Side-chain swaps in a minibinder against the SMc04008-like domain-containing protein

The target was the SMc04008-like domain-containing protein: MDRLDSIDDAVAAAAFRRLVRHLRHRSDAQNVDLMGLAGFCRNCLSDWVGEAGGLDREEAREAVYGMPYAQWKAQHQRDATPEQLERMADSVKKNG

The starting minibinder was: QSLANMTKKEREKSMVKELLQIVEYHHKNGMFGDFDTEEQIKALLEVLARRNGLNPKDVSFLPELVKKFYEAVQNDDAEGLIKYIKKLIKKV

Predicted structure:
């Protein structure tokens, strides 16, 4: 039995909310950076929330970002550099 | 596997297969549309071309692929783009 599966739901939810709020605090970390490092980004988390909760995409994105996604992009998203795109491409291969 | 042993058409097919992997992964994980301007889509495709040993200016299908990708993002139609890419792989 994987110990993660035995963690109480309330504990897991508290930790997840802390993770999401930390990612909001670190708005300097671009989604392409998260992809390049770990193969997922805020939109992945949003999709996982939406799947688990039966939320549409925009509802799930608002839950993770704390605002409409279009607004978050306007405020925080920067154009990806070639180096960021290359690391993301490498990372996607690892996600296989 | 080695770029040194590949023709231009083989490198182009490899480039488009790599794009398919990225688009399929993004779609599966809710990330389709992360690159939502033509400029950013072009930047991605140029990186993929160079990774596969191609000069982006010599990839004749690149401008149309940028346009199709952008249209798919605007229409939230990842599946349509995936079909287009798979057809392109067969033609290249």

All structures and binding effects described here were computed rather than measured.

1. The first candidate combined p.Ile22Leu and p.Gly33Asp. Ile22, in the binder's first helix, lay against target Met88, Ala89 and Val92, while Gly33, in the following loop, had no steady partner. The pair outperformed the start in silico and became the template, the design on which further swaps were made. Leu22 kept only Ala89, but Asp33 formed a salt bridge with target Arg61, met Tyr69 and hydrogen-bonded through its backbone to Lys73. An acid plausibly suited this basic patch, although this candidate did not separate the two swaps.

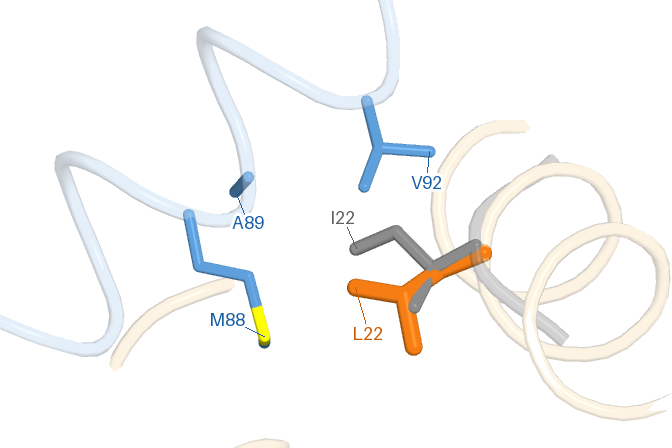
The p.Ile22Leu swap, old side chain gray and new orange, with target Met88, Ala89 and Val92 in blue. Throughout, dashed lines are the polar contacts of just the one model drawn; some don't hold up in repeat predictions, and the text doesn't count them.

2. Next came p.Asn29Thr and p.Ala43Leu. Asn29, in the binder's first helix, touched target Cys44, and Ala43, in its second, grazed target Leu85. This candidate ranked better, and both swaps entered the template. Thr29 stayed on Cys44, Leu43 covered target Pro82 and Leu85, and binder Leu44 also settled against Leu85. The leucine probably buried more nonpolar surface, though either swap could have contributed.

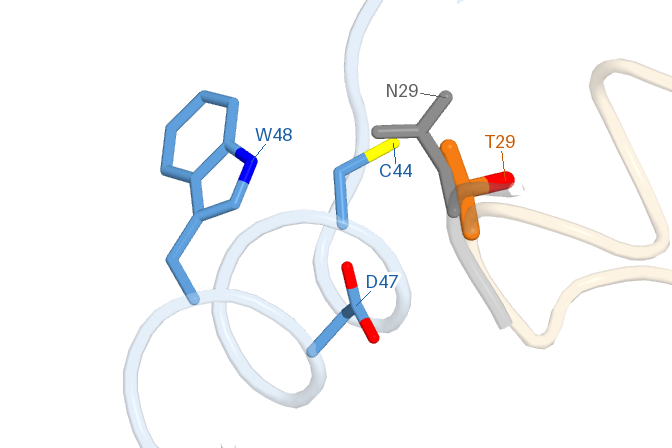
The p.Asn29Thr swap beside target Cys44, Asp47 and Trp48.

3. With p.Gln40Val, the second helix gave up a glutamine that rested on target Asp79 and Ala80 and hydrogen-bonded to the Ala80 backbone. The candidate ranked worse and was dropped. Val40 only brushed target Ala80 and Leu85, and binder Phe35 came off Leu85. Valine presumably lacked both the reach and the amide needed to hold this target loop.

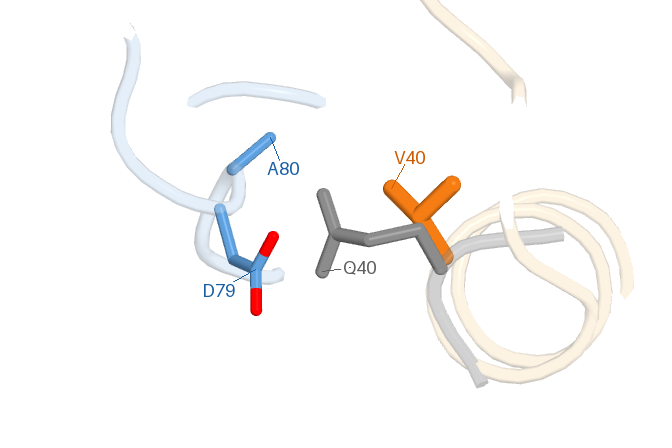
The p.Gln40Val swap with target Asp79 and Ala80.

4. The swap p.Leu22Ile restored the starting residue where leucine now only skimmed target Met88, Ala89 and Val92. The ranking hardly moved, and the template kept Leu22. Ile22 sat more snugly against those residues without benefit, which suggested that Asp33 had supplied the first candidate's gain.

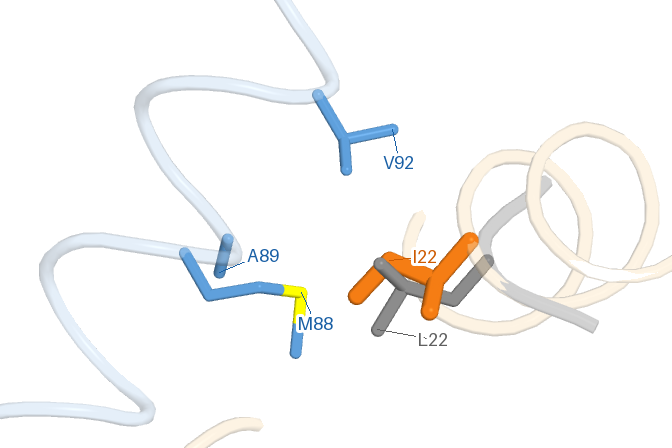
The p.Leu22Ile swap facing target Met88, Ala89 and Val92.

5. This candidate paired p.Thr29Ser, at the contact with target Cys44, with p.Leu43Asp, where leucine covered target Pro82 and Leu85. It underperformed the template in silico. Ser29 still met Cys44, but Asp43 scarcely reached Leu85, and binder Gln40 lost its hold on target Ala80. A carboxylate facing nonpolar surface was a likely cost, though the serine may have shared the blame.

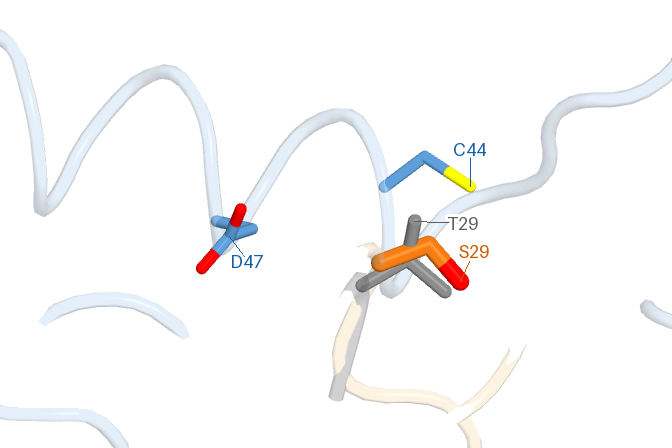
The p.Thr29Ser swap near target Cys44 and Asp47.

6. The swaps p.Thr29Lys and p.Gln40His replaced the threonine on target Cys44 and the glutamine on target Asp79 and Ala80. Together they ranked far worse. Lys29 made only glancing contact with target Asp47, and His40 lay against target Leu85 without the bond to Ala80. Binder Phe35 also left target Leu85 and Met88. Disturbing both flanks of the binder's loop may have loosened the stretch between them.

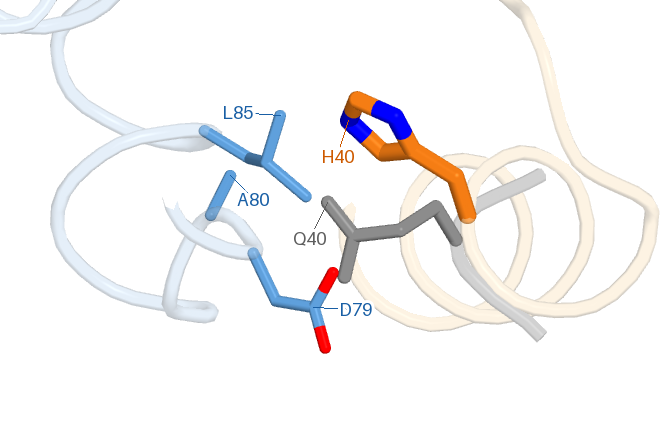
The p.Gln40His swap with target Asp79, Ala80 and Leu85.

7. Both p.Ile41Val, in the second helix, and p.Asn55Asp, in a loop, altered residues with no lasting target contact. The candidate ranked about level with the template and was not kept. Neither new side chain engaged the target, and shifts elsewhere, including loss of the salt bridge from binder Asp76 to target Arg57, apparently had little net effect.

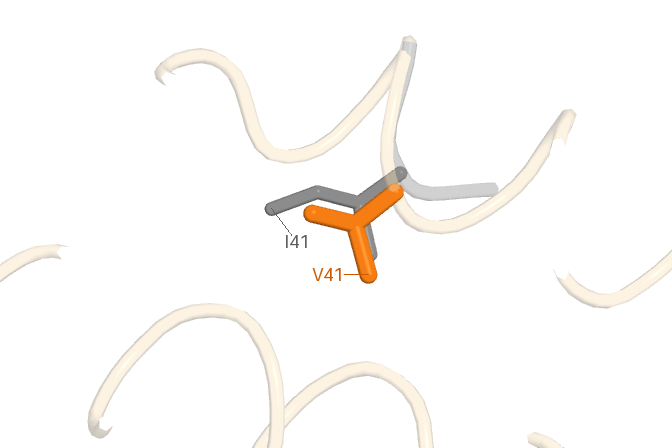
The p.Ile41Val swap, with no target residue near enough to draw.

8. In the loop between the first two helices, p.Asp34Gln replaced an aspartate hydrogen-bonded to target Asn43 and Tyr69. The ranking was essentially unchanged, so the template stood. Gln34 lost those bonds and lightly touched target Asn31, Val32, Cys41, Tyr69 and Gln77. The aspartate's bonds therefore seemed dispensable, while extra length alone brought no advantage.

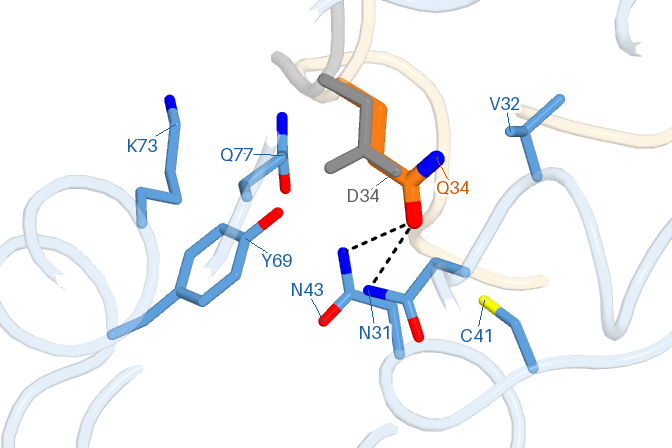
The p.Asp34Gln swap among target residues including Asn31, Asn43, Tyr69 and Gln77.

9. Here p.Leu22Met accompanied p.Asp33Gln. Leu22 lay loosely by target Met88, Ala89 and Val92, and Asp33 paired with target Arg61 and bonded through its backbone to Lys73. This candidate ranked about the same and was not adopted. Met22 leaned on Met88 and Ala89, while Gln33 hydrogen-bonded to Arg61, touched target Tyr69 and kept the backbone bond. A neutral polar partner for the arginine appeared tolerable, unless the methionine masked a loss.

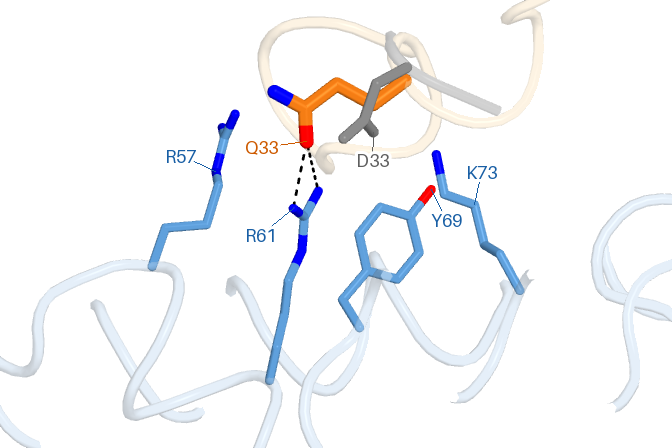
The p.Asp33Gln swap with target Arg57, Arg61, Tyr69 and Lys73.

10. The swaps p.Tyr25Leu and p.Met31Val shortened two binder side chains. Tyr25, in the first helix, contacted target Met35, Cys44, Val92 and Asn95, hydrogen-bonding to Asn95 and the Gly39 backbone. Met31, in the loop, lay across target Met35, Cys41, Asn43 and Cys44. The result was comparable to the template, which was retained. Leu25 kept Met35 and Val92, and Val31 kept Cys41 and Asn43. A new salt bridge from binder Asp33 to target Arg57 may have helped offset the lost contacts.

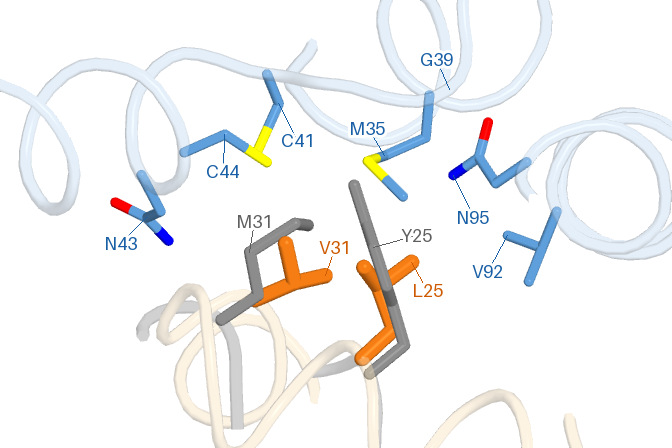
The p.Tyr25Leu and p.Met31Val swaps with target residues including Met35, Cys41, Val92 and Asn95.

11. With p.Asp34Glu, the acid bonded to target Asn43 and Tyr69 grew by a methylene. The candidate outperformed the template in silico and replaced it. Glu34 hydrogen-bonded to target Asn31, Tyr69 and Gln77, also holding Gln77 through its backbone. Nearby, the backbones of binder Thr29 and Gly30 bonded to target Cys44 and Asp47 respectively, and binder Asp33 added a salt bridge to target Arg57. Since the equally long glutamine had not helped, reach combined with a carboxylate probably seated the whole loop better.

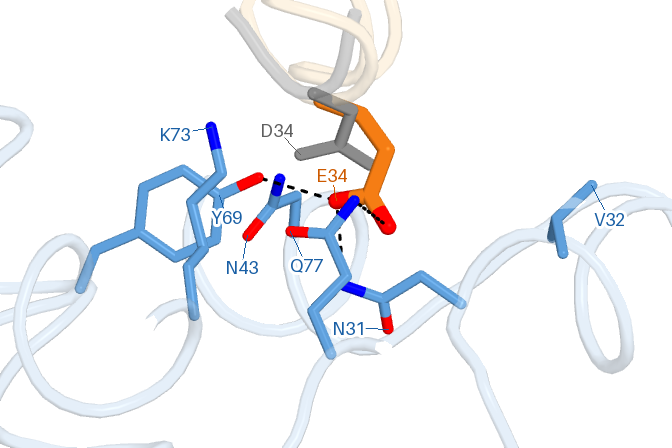
The p.Asp34Glu swap amid target residues including Asn31, Asn43, Tyr69 and Gln77.

12. The next candidate carried p.Asp33Asn and p.Phe35Ile. In the binder's loop, Asp33 bridged target Arg57 and Arg61, and Phe35 nestled among target Val32, Leu85 and Met88. It ranked worse than the new template. Asn33 hydrogen-bonded to Arg61 but formed no salt bridge, and Ile35 only grazed Leu85 and Met88. The lost charge, the lost aromatic bulk or both could have been responsible.

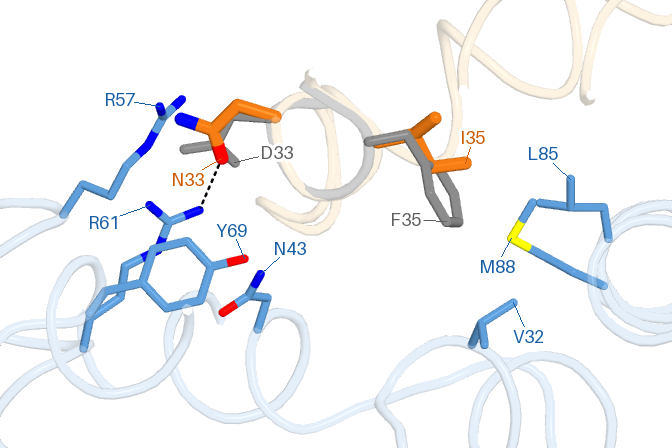
The p.Asp33Asn and p.Phe35Ile swaps with target residues including Arg57, Arg61, Leu85 and Met88.

13. Here p.Gly30Gln was joined by p.Asp33Trp. The Gly30 backbone had bonded to target Asn43, Asp47 and Arg61, close to the Asp33 salt bridges with target Arg57 and Arg61. The combination underperformed in silico. Gln30 touched Asp47 without those backbone bonds, Trp33 found no stable partner, and binder Thr29 lost its bond to target Cys44. The added bulk probably kept the loop from lying close against this polar surface.

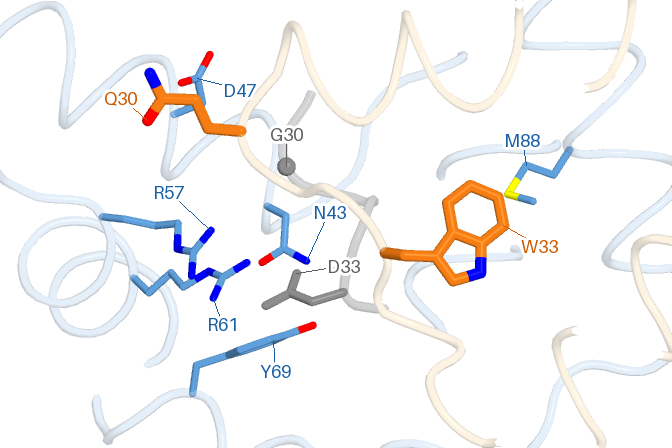
The p.Gly30Gln and p.Asp33Trp swaps near target residues including Asn43, Asp47, Arg57 and Arg61.

14. The swaps p.Gly30Ser and p.Glu34Asp changed that same glycine and the glutamate bonded to target Asn31, Tyr69 and Gln77. They ranked worse than the template. Ser30 preserved the backbone bonds and added a side-chain bond to target Asp47, whereas Asp34 returned to target Asn43 and Tyr69, and binder Asp33 lost target Arg57. This mirrored candidate 11, making the shorter acid the likelier cause, though serine was not tested alone.

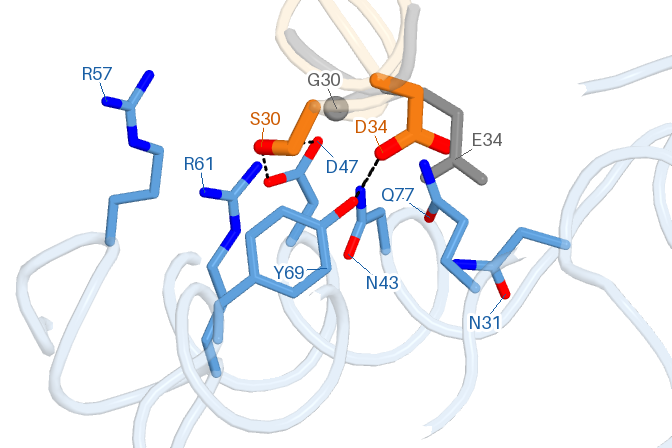
The p.Gly30Ser and p.Glu34Asp swaps with target residues including Asn31, Asp47, Tyr69 and Gln77.

15. On its own, p.Thr29Asn put the starting residue back where threonine lay against target Cys44 and bonded to it backbone to backbone. The candidate underperformed in silico. Asn29 only skimmed target Asn43, Cys44, Asp47 and Trp48, and binder Gly30 lost its bonds to Asn43 and Asp47. Threonine thus mattered in this template, perhaps because its compact, branched side chain let the adjoining backbone approach the target.

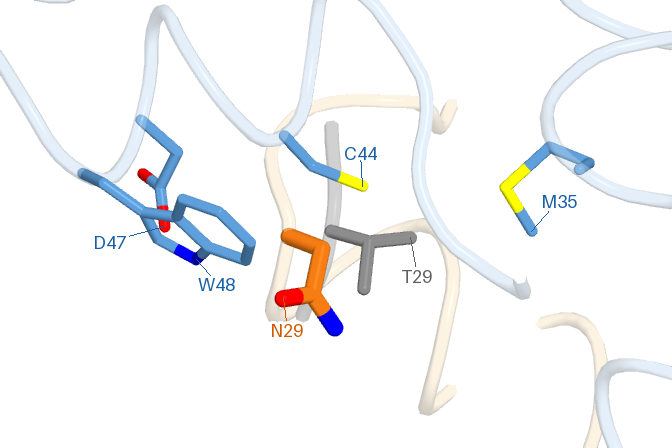
The p.Thr29Asn swap beside target Met35, Cys44, Asp47 and Trp48.

16. The swap p.Asp33Arg reversed the charge of the residue paired with target Arg57 and Arg61. It ranked far worse. Arg33 sat close to those same arginines, so repulsion presumably replaced attraction. The disturbance ran along the binder's loop, where Gly30 lost its bond to target Asn43 and Glu34 a bond to target Gln77.

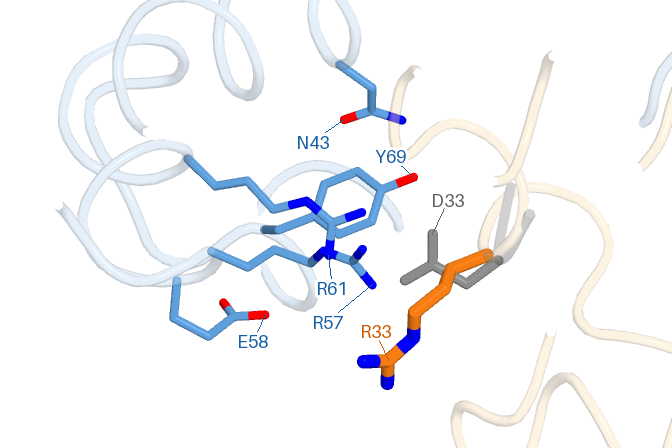
The p.Asp33Arg swap with target Asn43, Arg57, Glu58, Arg61 and Tyr69.

17. This candidate combined p.His26Val and p.Glu34Phe. His26, in the first helix, rested on target Met88, and Glu34 bonded to target Asn31, Tyr69 and Gln77. It ranked on a par with the template, which stayed in place. Val26 still met Met88, and Phe34 lay against target Val32, Gln77 and Ala80. Packing by the ring may have substituted for the hydrogen bonds, although the valine could also have compensated.

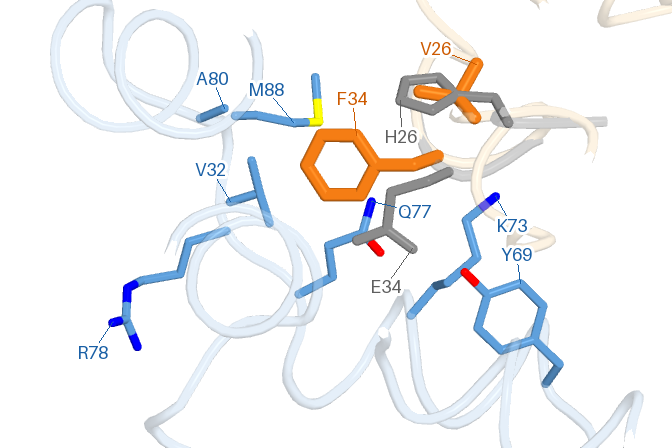
The p.His26Val and p.Glu34Phe swaps with target residues including Val32, Gln77, Ala80 and Met88.

18. In a later binder loop, p.Asp76Gln neutralized an acid that formed a salt bridge with target Arg57. The ranking held steady, and the swap was not carried forward. Gln76 made no persistent contact. That bridge seemed to matter little, perhaps because binder Asp33 already engaged the same arginine.

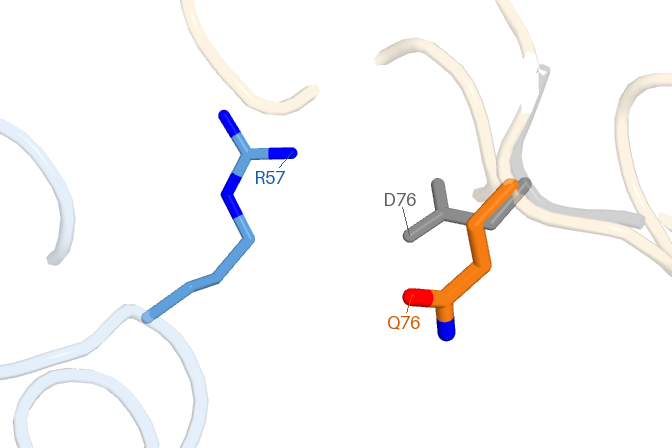
The p.Asp76Gln swap near target Arg57.

19. The swaps p.Asp33Trp and p.Gln40Tyr put aromatic rings in place of the acid at target Arg57 and Arg61 and the amide bonded to the target's Ala80 backbone. The candidate underperformed in silico by a wide margin. Trp33 lay against the arginines, and Tyr40 touched target Ala80 and Leu85, but the salt bridges and the bond to Ala80 were gone. Packing apparently could not replace those polar interactions, though each swap's share remained unresolved.

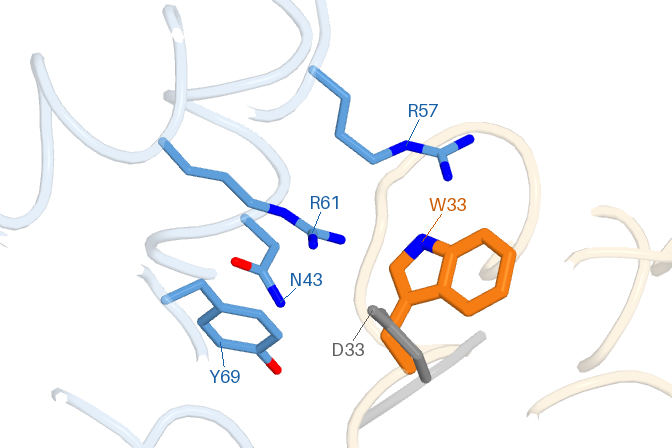
The p.Asp33Trp swap with target Asn43, Arg57, Arg61 and Tyr69.

The best design was candidate 11, carrying p.Ile22Leu, p.Asn29Thr, p.Gly33Asp, p.Asp34Glu and p.Ala43Leu. It ranked far better than the start, and its interface was predicted with confidence.

Its sequence was: QSLANMTKKEREKSMVKELLQLVEYHHKTGMFDEFDTEEQIKLLLEVLARRNGLNPKDVSFLPELVKKFYEAVQNDDAEGLIKYIKKLIKKV

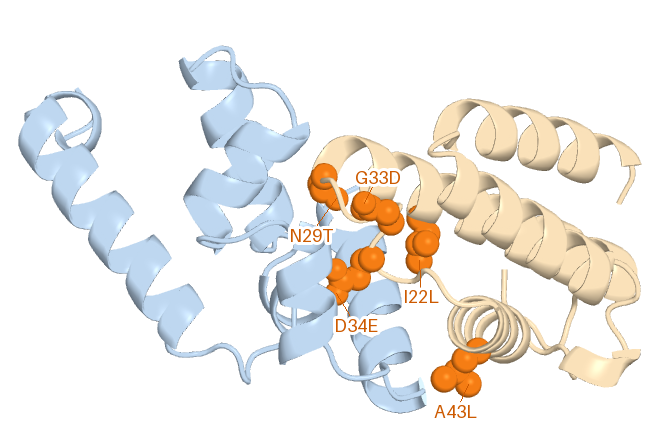
The final complex, target pale blue and binder pale orange, with side chains that differ from the start as orange spheres.

The predictions favored a binder whose loop lay close against the target's polar surface. That meant a compact Thr29 on target Cys44, Gly30 with its backbone available for hydrogen bonds, Asp33 facing target Arg57 and Arg61, and Glu34 reaching target Asn31, Tyr69 and Gln77. Glutamine at binder position 33 and phenylalanine at 34 were tolerated, each alongside another swap. The favored designs also kept Gln40 bonded to the target's Ala80 backbone, and covered the surface around target Leu85 with nonpolar Phe35 and Leu43, although these two were only changed in combinations.

Binder positions 22, 25, 26 and 31 accepted the nonpolar alternatives tried, and the charge at 76 was dispensable. Binder Glu18, Asp36, Leu44, Val47 and Arg51 made contacts but were never varied. Above all, the predictions disfavored a positive charge at binder position 33. They also went against asparagine at 29 and valine at 40, and against combinations that placed lysine at 29, tryptophan at 33, a ring at 40 or an acid at 43.